# Side-chain substitutions in a minibinder against LolB

The target was the lipoprotein insertase outer membrane protein LolB from Reinekea.

Target sequence: MISRFKWFLATCVTLIATSCATFTGLPENEAADWAFQGKMAIKNNSEASSFNVIWQQLGKEFDIELSGPLGQGRITIHGDKHSVTLTQGKDQWTANSLEDLLWDLQEIQLPLDYLQYWVRALPKPSEPFNRELNSDSGQVTQLKQAGWLVHYDSYHEGTPSMPKKLNFIKADSSGKLVIREWSLLQLPPS

Starting binder: GYAAFVARLRAEFSPEEIRADWEDWRRDFPEEFPSIDANDREAYLMEVASERIAERLDFRPGYTRN

Structure prediction before any mutation:
Amino acid sequence: MISRFKWFLATCVTLIATSCATFTGLPENEAADWAFQGKMAIKNNSEASSFNVIWQQLGKEFDIELSGPLGQGRITIHGDKHSVTLTQGKDQWTANSLEDLLWDLQEIQLPLDYLQYWVRALPKPSEPFNRELNSDSGQVTQLKQAGWLVHYDSYHEGTPSMPKKLNFIKADSSGKLVIREWSLLQLPPS
Amino acid sequence: GYAAFVARLRAEFSPEEIRADWEDWRRDFPEEFPSIDANDREAYLMEVASERIAERLDFRPGYTRN
Repeated sequence: MISRFKWFLATCVTLIATSCATFTGLPENEAADWAFQGKMAIKNNSEASSFNVIWQQLGKEFDIELSGPLGQGRITIHGDKHSVTLTQGKDQWTANSLEDLLWDLQEIQLPLDYLQYWVRALPKPSEPFNRELNSDSGQVTQLKQAGWLVHYDSYHEGTPSMPKKLNFIKADSSGKLVIREWSLLQLPPS
Repeated sequence: GYAAFVARLRAEFSPEEIRADWEDWRRDFPEEFPSIDANDREAYLMEVASERIAERLDFRPGYTRN
């Protein structure tokens, strides 16, 4: 009887210890279609920008619209697994990846190739990460990946419960995203 | 320039539309869109937000176009 009681206590301790494991990566299986609209504020080296975001993701194809208050300074980004094109007024720029395009822009240091996963409280597949969960809800509260720290401040109600407010920080760069509305375009069950 | 940009916004948007957009931003971003006097709101909004996106997307020479 006493040994079985100590067994239960040891089991509880073991379960607690396993909830903080660092993950080396998840397999790629993110074929979900989704969209959101919201607002973002970013800071890079004490310079700040605020913009509306509309993001549509259809498998590996995506469309992103960025615009300032009153809809000013509109930028669209269309891409797939092979190329990305940014359009601003009559001007167009193309790169092999969103990361390359945004790195060269210097004014917007958004990790969009990670952010497409982080907005769904998921790590980018096949890359190392660490995360923390709320023990009651099972929701992700914190995600570390690619040198970024992501905090999930709140979630929308519903099933699935999608992120509502998140912050992401790396060195002197930070961002806050408020997702006002999700549109989940789910694939039929296989 | 800046003065021409502000003049276009004043011609395009009513004071009510500017206030509504400002308050929509303040709802979730009060630090970026602080409470200020109505007379100053238009100038602050124009200074802070949409010009920064346009100015900061200065694309490097040598990007490939297809």

All structures and binding effects described here were inferred by computation, not observed in experiments.

## Helix 2 and the basic patch

The first step combined E17→N, D21→M and D28→A in the binder's helix 2, and predicted affinity fell sharply. The variant could not be placed reliably on LolB. In the parent (the best design so far), E17 grazed the target's L70, D21 hydrogen-bonded to that residue's backbone, and D28 formed salt bridges with the target's K165 and R180. Losing these aspartates was a plausible cause, and the parent was kept.

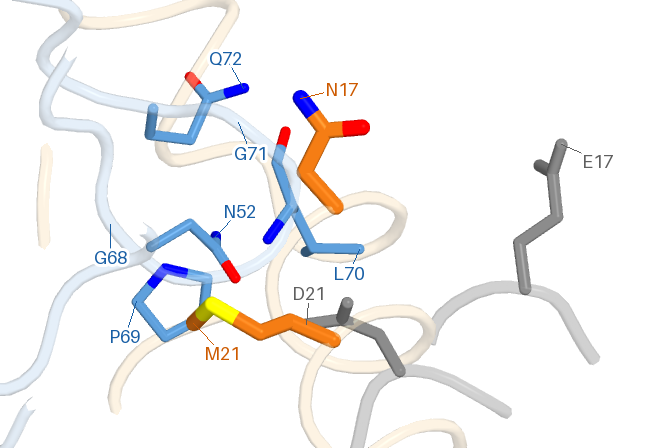
D21→M and E17→N laid onto the parent's pose near target P69, L70 and Q72, with old side chains gray, new ones orange and target residues blue. Each close-up shows one of several predicted models, with close polar atoms joined by dashes; the discussion ignores those that don't recur across predictions.

D28→E with S50→A in helix 3 was predicted to be neutral and was not adopted. The longer acid kept the bridge to the target's K165 but lost R180, while binder position 50 made no lasting contact either way. The pose shifted, costing the binder's Y63 and R65 their packing against the target's W93 and D91.

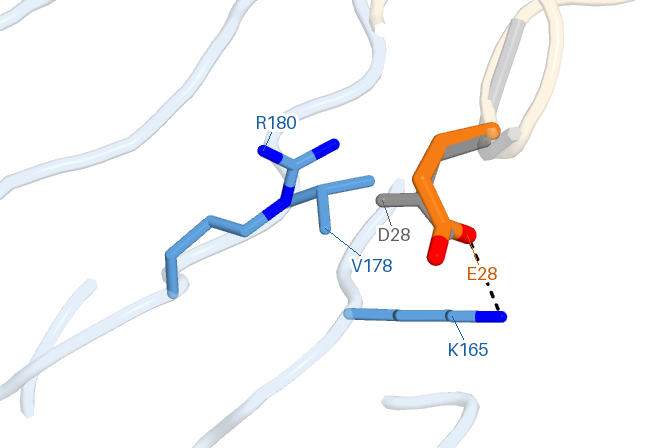
D28→E with target K165, V178 and R180.

## The C-terminal segment and the loops

E42→Q and D58→S in helix 3, with P61→R in the following loop, left predicted affinity essentially unchanged. Binder positions 42 and 61 stayed clear of the target, and S58, like the aspartate, only skimmed it near E107. The parent remained in place.

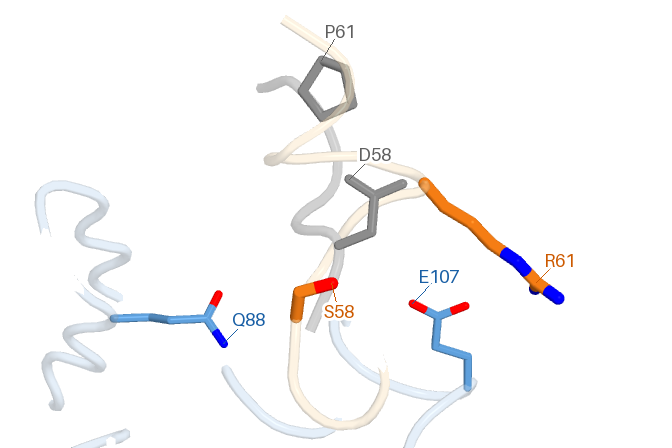
D58→S and P61→R with target Q88 and E107.

Y63→F, in the binder's strand, was predicted to be neutral and was set aside. The ring still lay against the target's W93 and D104 and now reached L105, suggesting that the hydroxyl contributed little in this pose.

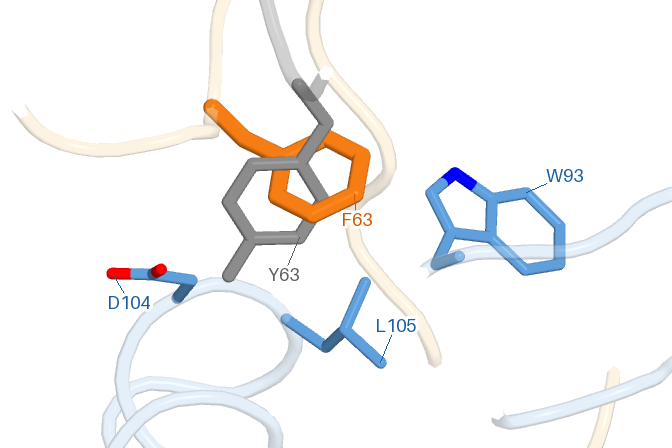
Y63→F with target W93, D104 and L105, the old binder laid onto the new pose.

The variant carrying F29→W in the loop after helix 2, R52→D in helix 3 and R65→E in the strand came out behind in the prediction. W29 kept the phenylalanine's partners, including the target's M40, A41 and V178, and position 52 remained marginal. E65 lost the salt bridge to the target's D91, as expected of a charge reversal. The pose also shifted and the binder's D28 let go of K165, so the cause of this rejection was uncertain.

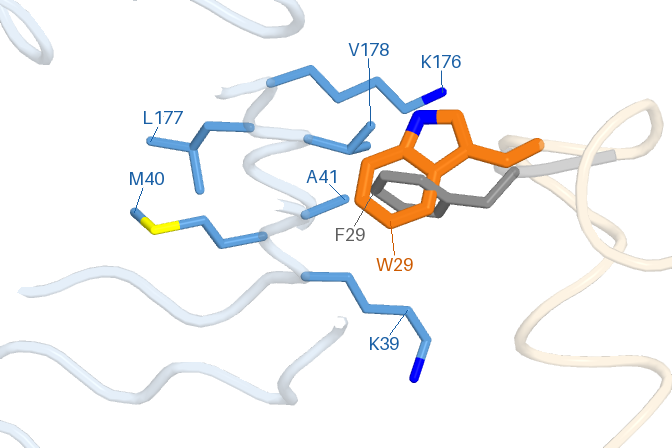
F29→W with target K39, M40, A41, K176 and V178.

## Around the target's L70 loop

Predicted affinity decreased steeply with I18→E and D24→T in helix 2 and F33→V in the loop beyond, and the set was discarded. No trustworthy complex emerged. The parent's I18 had brushed the target's L70, F33 had rested against S50 and P69, and D24 had bridged to K39 and R180. Threonine cannot form such ion pairs, making D24→T a suspect, though an unproven one.

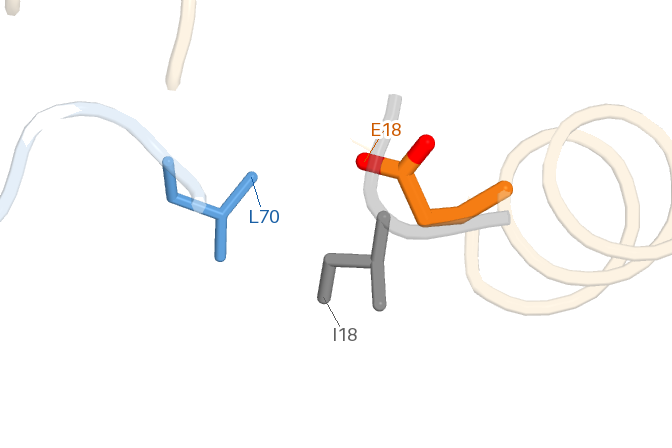
I18→E laid onto the parent's pose beside target L70.

I18→Y with S50→Q had no appreciable predicted effect, and the parent stood. The tyrosine only grazed the target's L70, and the glutamine found no partner. A new salt bridge from the binder's E32 to the target's K176 brought no evident benefit.

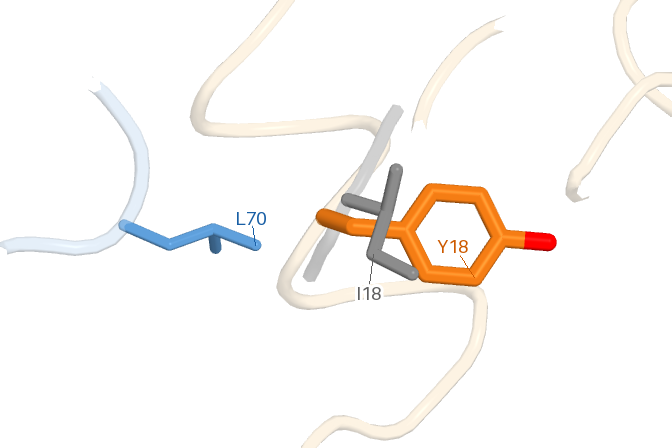
I18→Y beside target L70.

The next step joined I18→Y to R56→E in helix 3 and R65→K, and was predicted to impair binding. Y18 now leaned on the target's L70, but E56 lost the arginine's salt bridge to the target's E47 and hydrogen bonds to A48 and S49. K65, although still positive, no longer held D91. The pose moved, pulling the binder's F5 and L9 off the target's Q72. The lost arginine contacts were likely contributors, and nothing was retained.

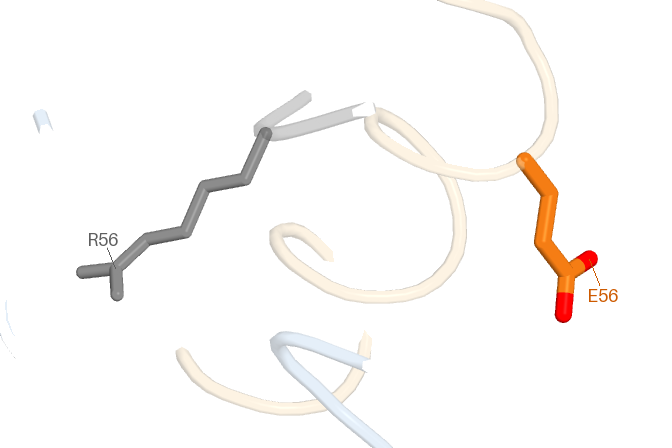
R56→E, with the old binder laid onto the new pose and no target residue near enough to draw.

The loop substitutions F13→M and F33→Y were predicted to be deleterious and were dropped. M13 preserved contact with the target's L70, whereas Y33 exchanged packing against the target's S50 and P69 for a hydrogen bond to S50. In the shifted pose, the binder's D28 lost its bridge to K165, which may have outweighed fresh contacts along helix 3.

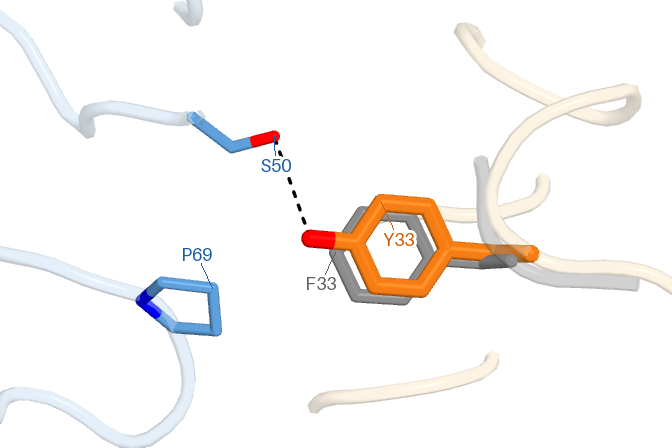
F33→Y with target S50 and P69.

## Helix 3 and the central loop

Predicted affinity rose with I53→M and D58→S in helix 3, and this variant became the parent. The longer, flexible methionine kept contact with the target's F51 and extended to G73, while S58 formed a hydrogen bond between its backbone and that of the target's Q106. D58→S had earlier belonged to a neutral set, which hinted at a role for methionine without isolating it.

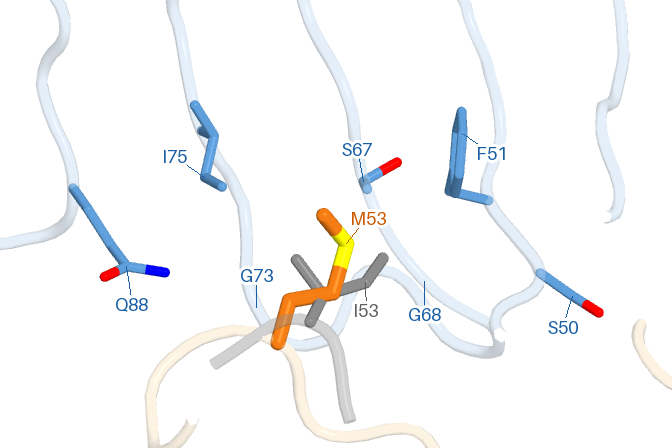
I53→M with target F51, G73 and I75.

E47→F, also in the binder's helix 3, was predicted to improve binding and was carried forward. Neither side chain made steady contact with LolB, so the contacts did not explain the gain.

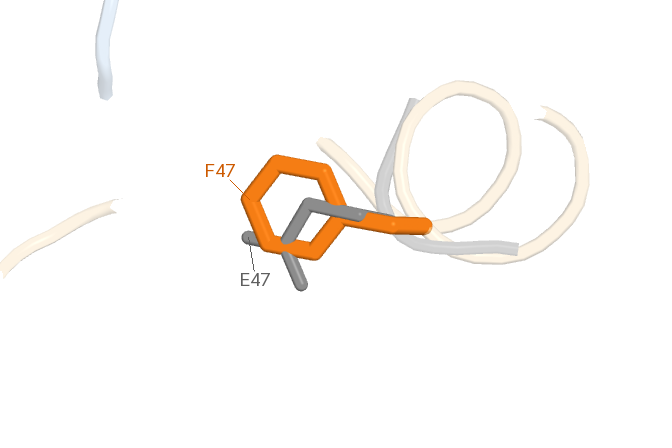
E47→F, with no target residue near enough to draw.

With F13→R, R27→F in helix 2 and F29→L, predicted affinity decreased, and the parent was kept. R13 added a hydrogen bond to the backbone of the target's L70, and F27 removed a positive charge beside the target's R180. L29, however, retained only K39 and A41 on the target, giving up M40, K176 and V178. The smaller side chain probably covered this sheet surface less well.

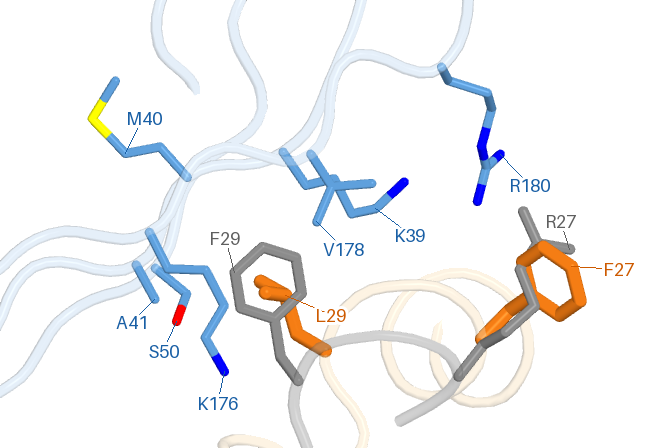
F29→L and R27→F with target K39, M40, A41, V178 and R180.

F33→L, together with M46→W and F59→Y in helix 3, came out ahead in the prediction and gave a new parent. L33 and Y59 only brushed the target's S50 and L105, respectively, where the phenylalanines had made fuller contact, and W46 had no steady partner. Any benefit may have been indirect: the binder's F47 now met the target's P69, V48 met Q72, and E32 bridged to K176.

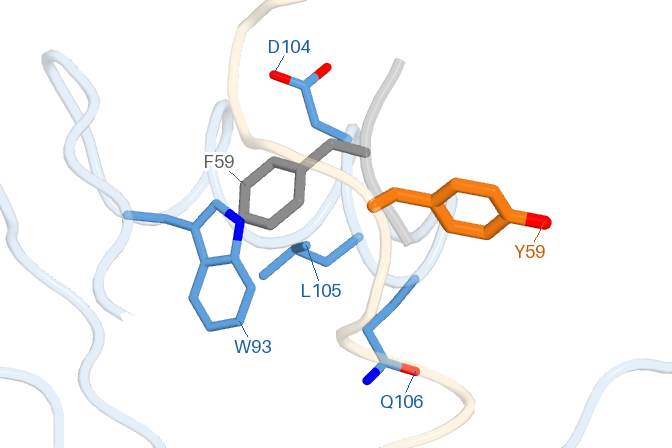
F59→Y with target W93, D104, L105 and Q106.

## The two ends of the interface

D21→E, P61→R and N66→R at the C-terminus were predicted to be strongly deleterious and were not kept. Modelling yielded no dependable arrangement. The parent's D21 had hydrogen-bonded to the backbone of the target's L70, P61 had come to rest on L105, and N66 had been free. Both replacements tried for D21 accompanied large predicted losses, suggesting that its length mattered, although neither was tested alone.

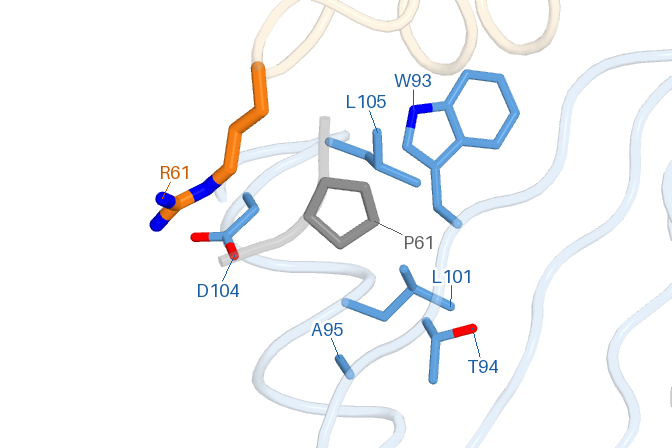
P61→R laid onto the parent's pose near target W93, D104 and L105.

D28→E, this time with R41→L in helix 3, was again predicted to be neutral, leaving the parent unchanged. E28 kept the target's R180 and lost K165, the reverse of its earlier behavior, while position 41 stayed off the interface. Either acid seemed to serve at position 28.

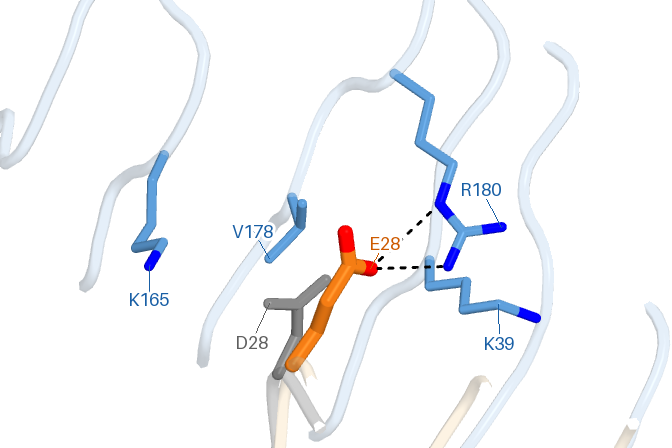
D28→E with target K39, K165, V178 and R180.

Predicted affinity increased with N39→L and M53→I in helix 3 plus N66→R, and all were adopted. Where asparagine had made no contact, L39 laid a nonpolar side chain against the target's P69 and L70. The pose shifted, and the restored I53 met the target's L105 instead of G73. R66 paired its backbone with the target's K90 and hydrogen-bonded to Q92. The gain could not be assigned to any single substitution.

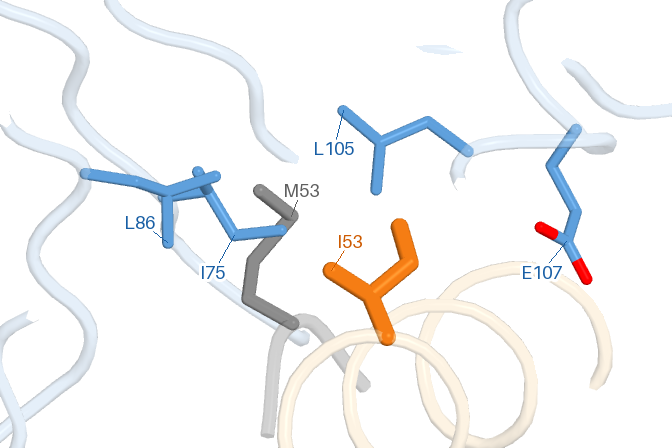
M53→I with target I75, L86, L105 and E107, the old binder laid onto the new pose.

A3→R in helix 1 with S50→A made no real difference to predicted affinity, so the parent was retained. Position 3 stayed away from the target. The binder's A50 lay against the target's G73 and I75 as serine had, adding a backbone hydrogen bond to Q88.

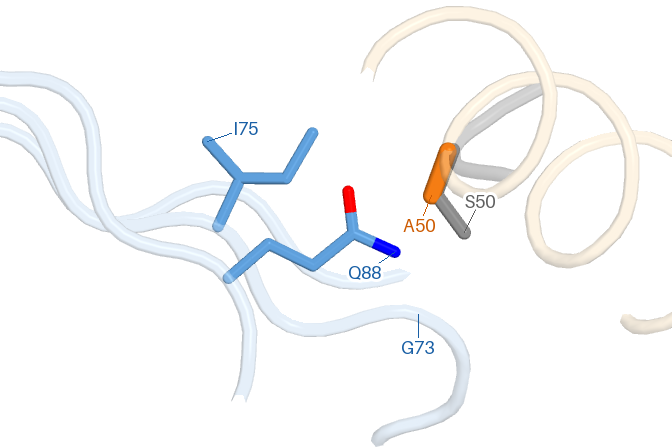
S50→A with target G73, I75 and Q88.

## The complete interface

The best design carried F33→L, N39→L, M46→W, E47→F, D58→S, F59→Y and N66→R. It came out far ahead of the start in the prediction, with a confidently modelled interface.

Final binder: GYAAFVARLRAEFSPEEIRADWEDWRRDFPEELPSIDALDREAYLWFVASERIAERLSYRPGYTRR

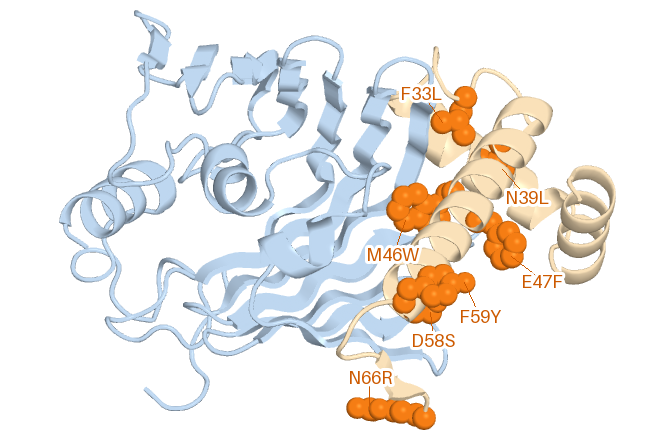
The final complex, with the target pale blue, the binder pale orange and side chains that differ from the start as orange spheres.

The predictions favored acids at binder positions 24 and 28, facing the target's K39, K165 and R180, and a short aspartate at 21 for the L70 backbone. Beside them, the aromatic W25 covered the target's F51 and P69, and F29 covered M40, A41 and V178. Nonpolar side chains at binder positions 9, 13, 18 and 39 surrounded the target's L70.

Along helix 3, the favored design presented hydrophobic groups. W46, without a partner when introduced, ended up against the target's F51, L66 and I108, while I53 and L57 met L105 and W93, respectively. The binder's tail paired its backbone with the target's K90, Q92 and T94, and its R60 and R65 formed salt bridges with the target's D104 and D91.

On evidence from combined substitutions, the predictions argued against replacing D21, removing the charge at 24 or 28, shrinking F29, or turning the arginines at 56 and 65 into acids.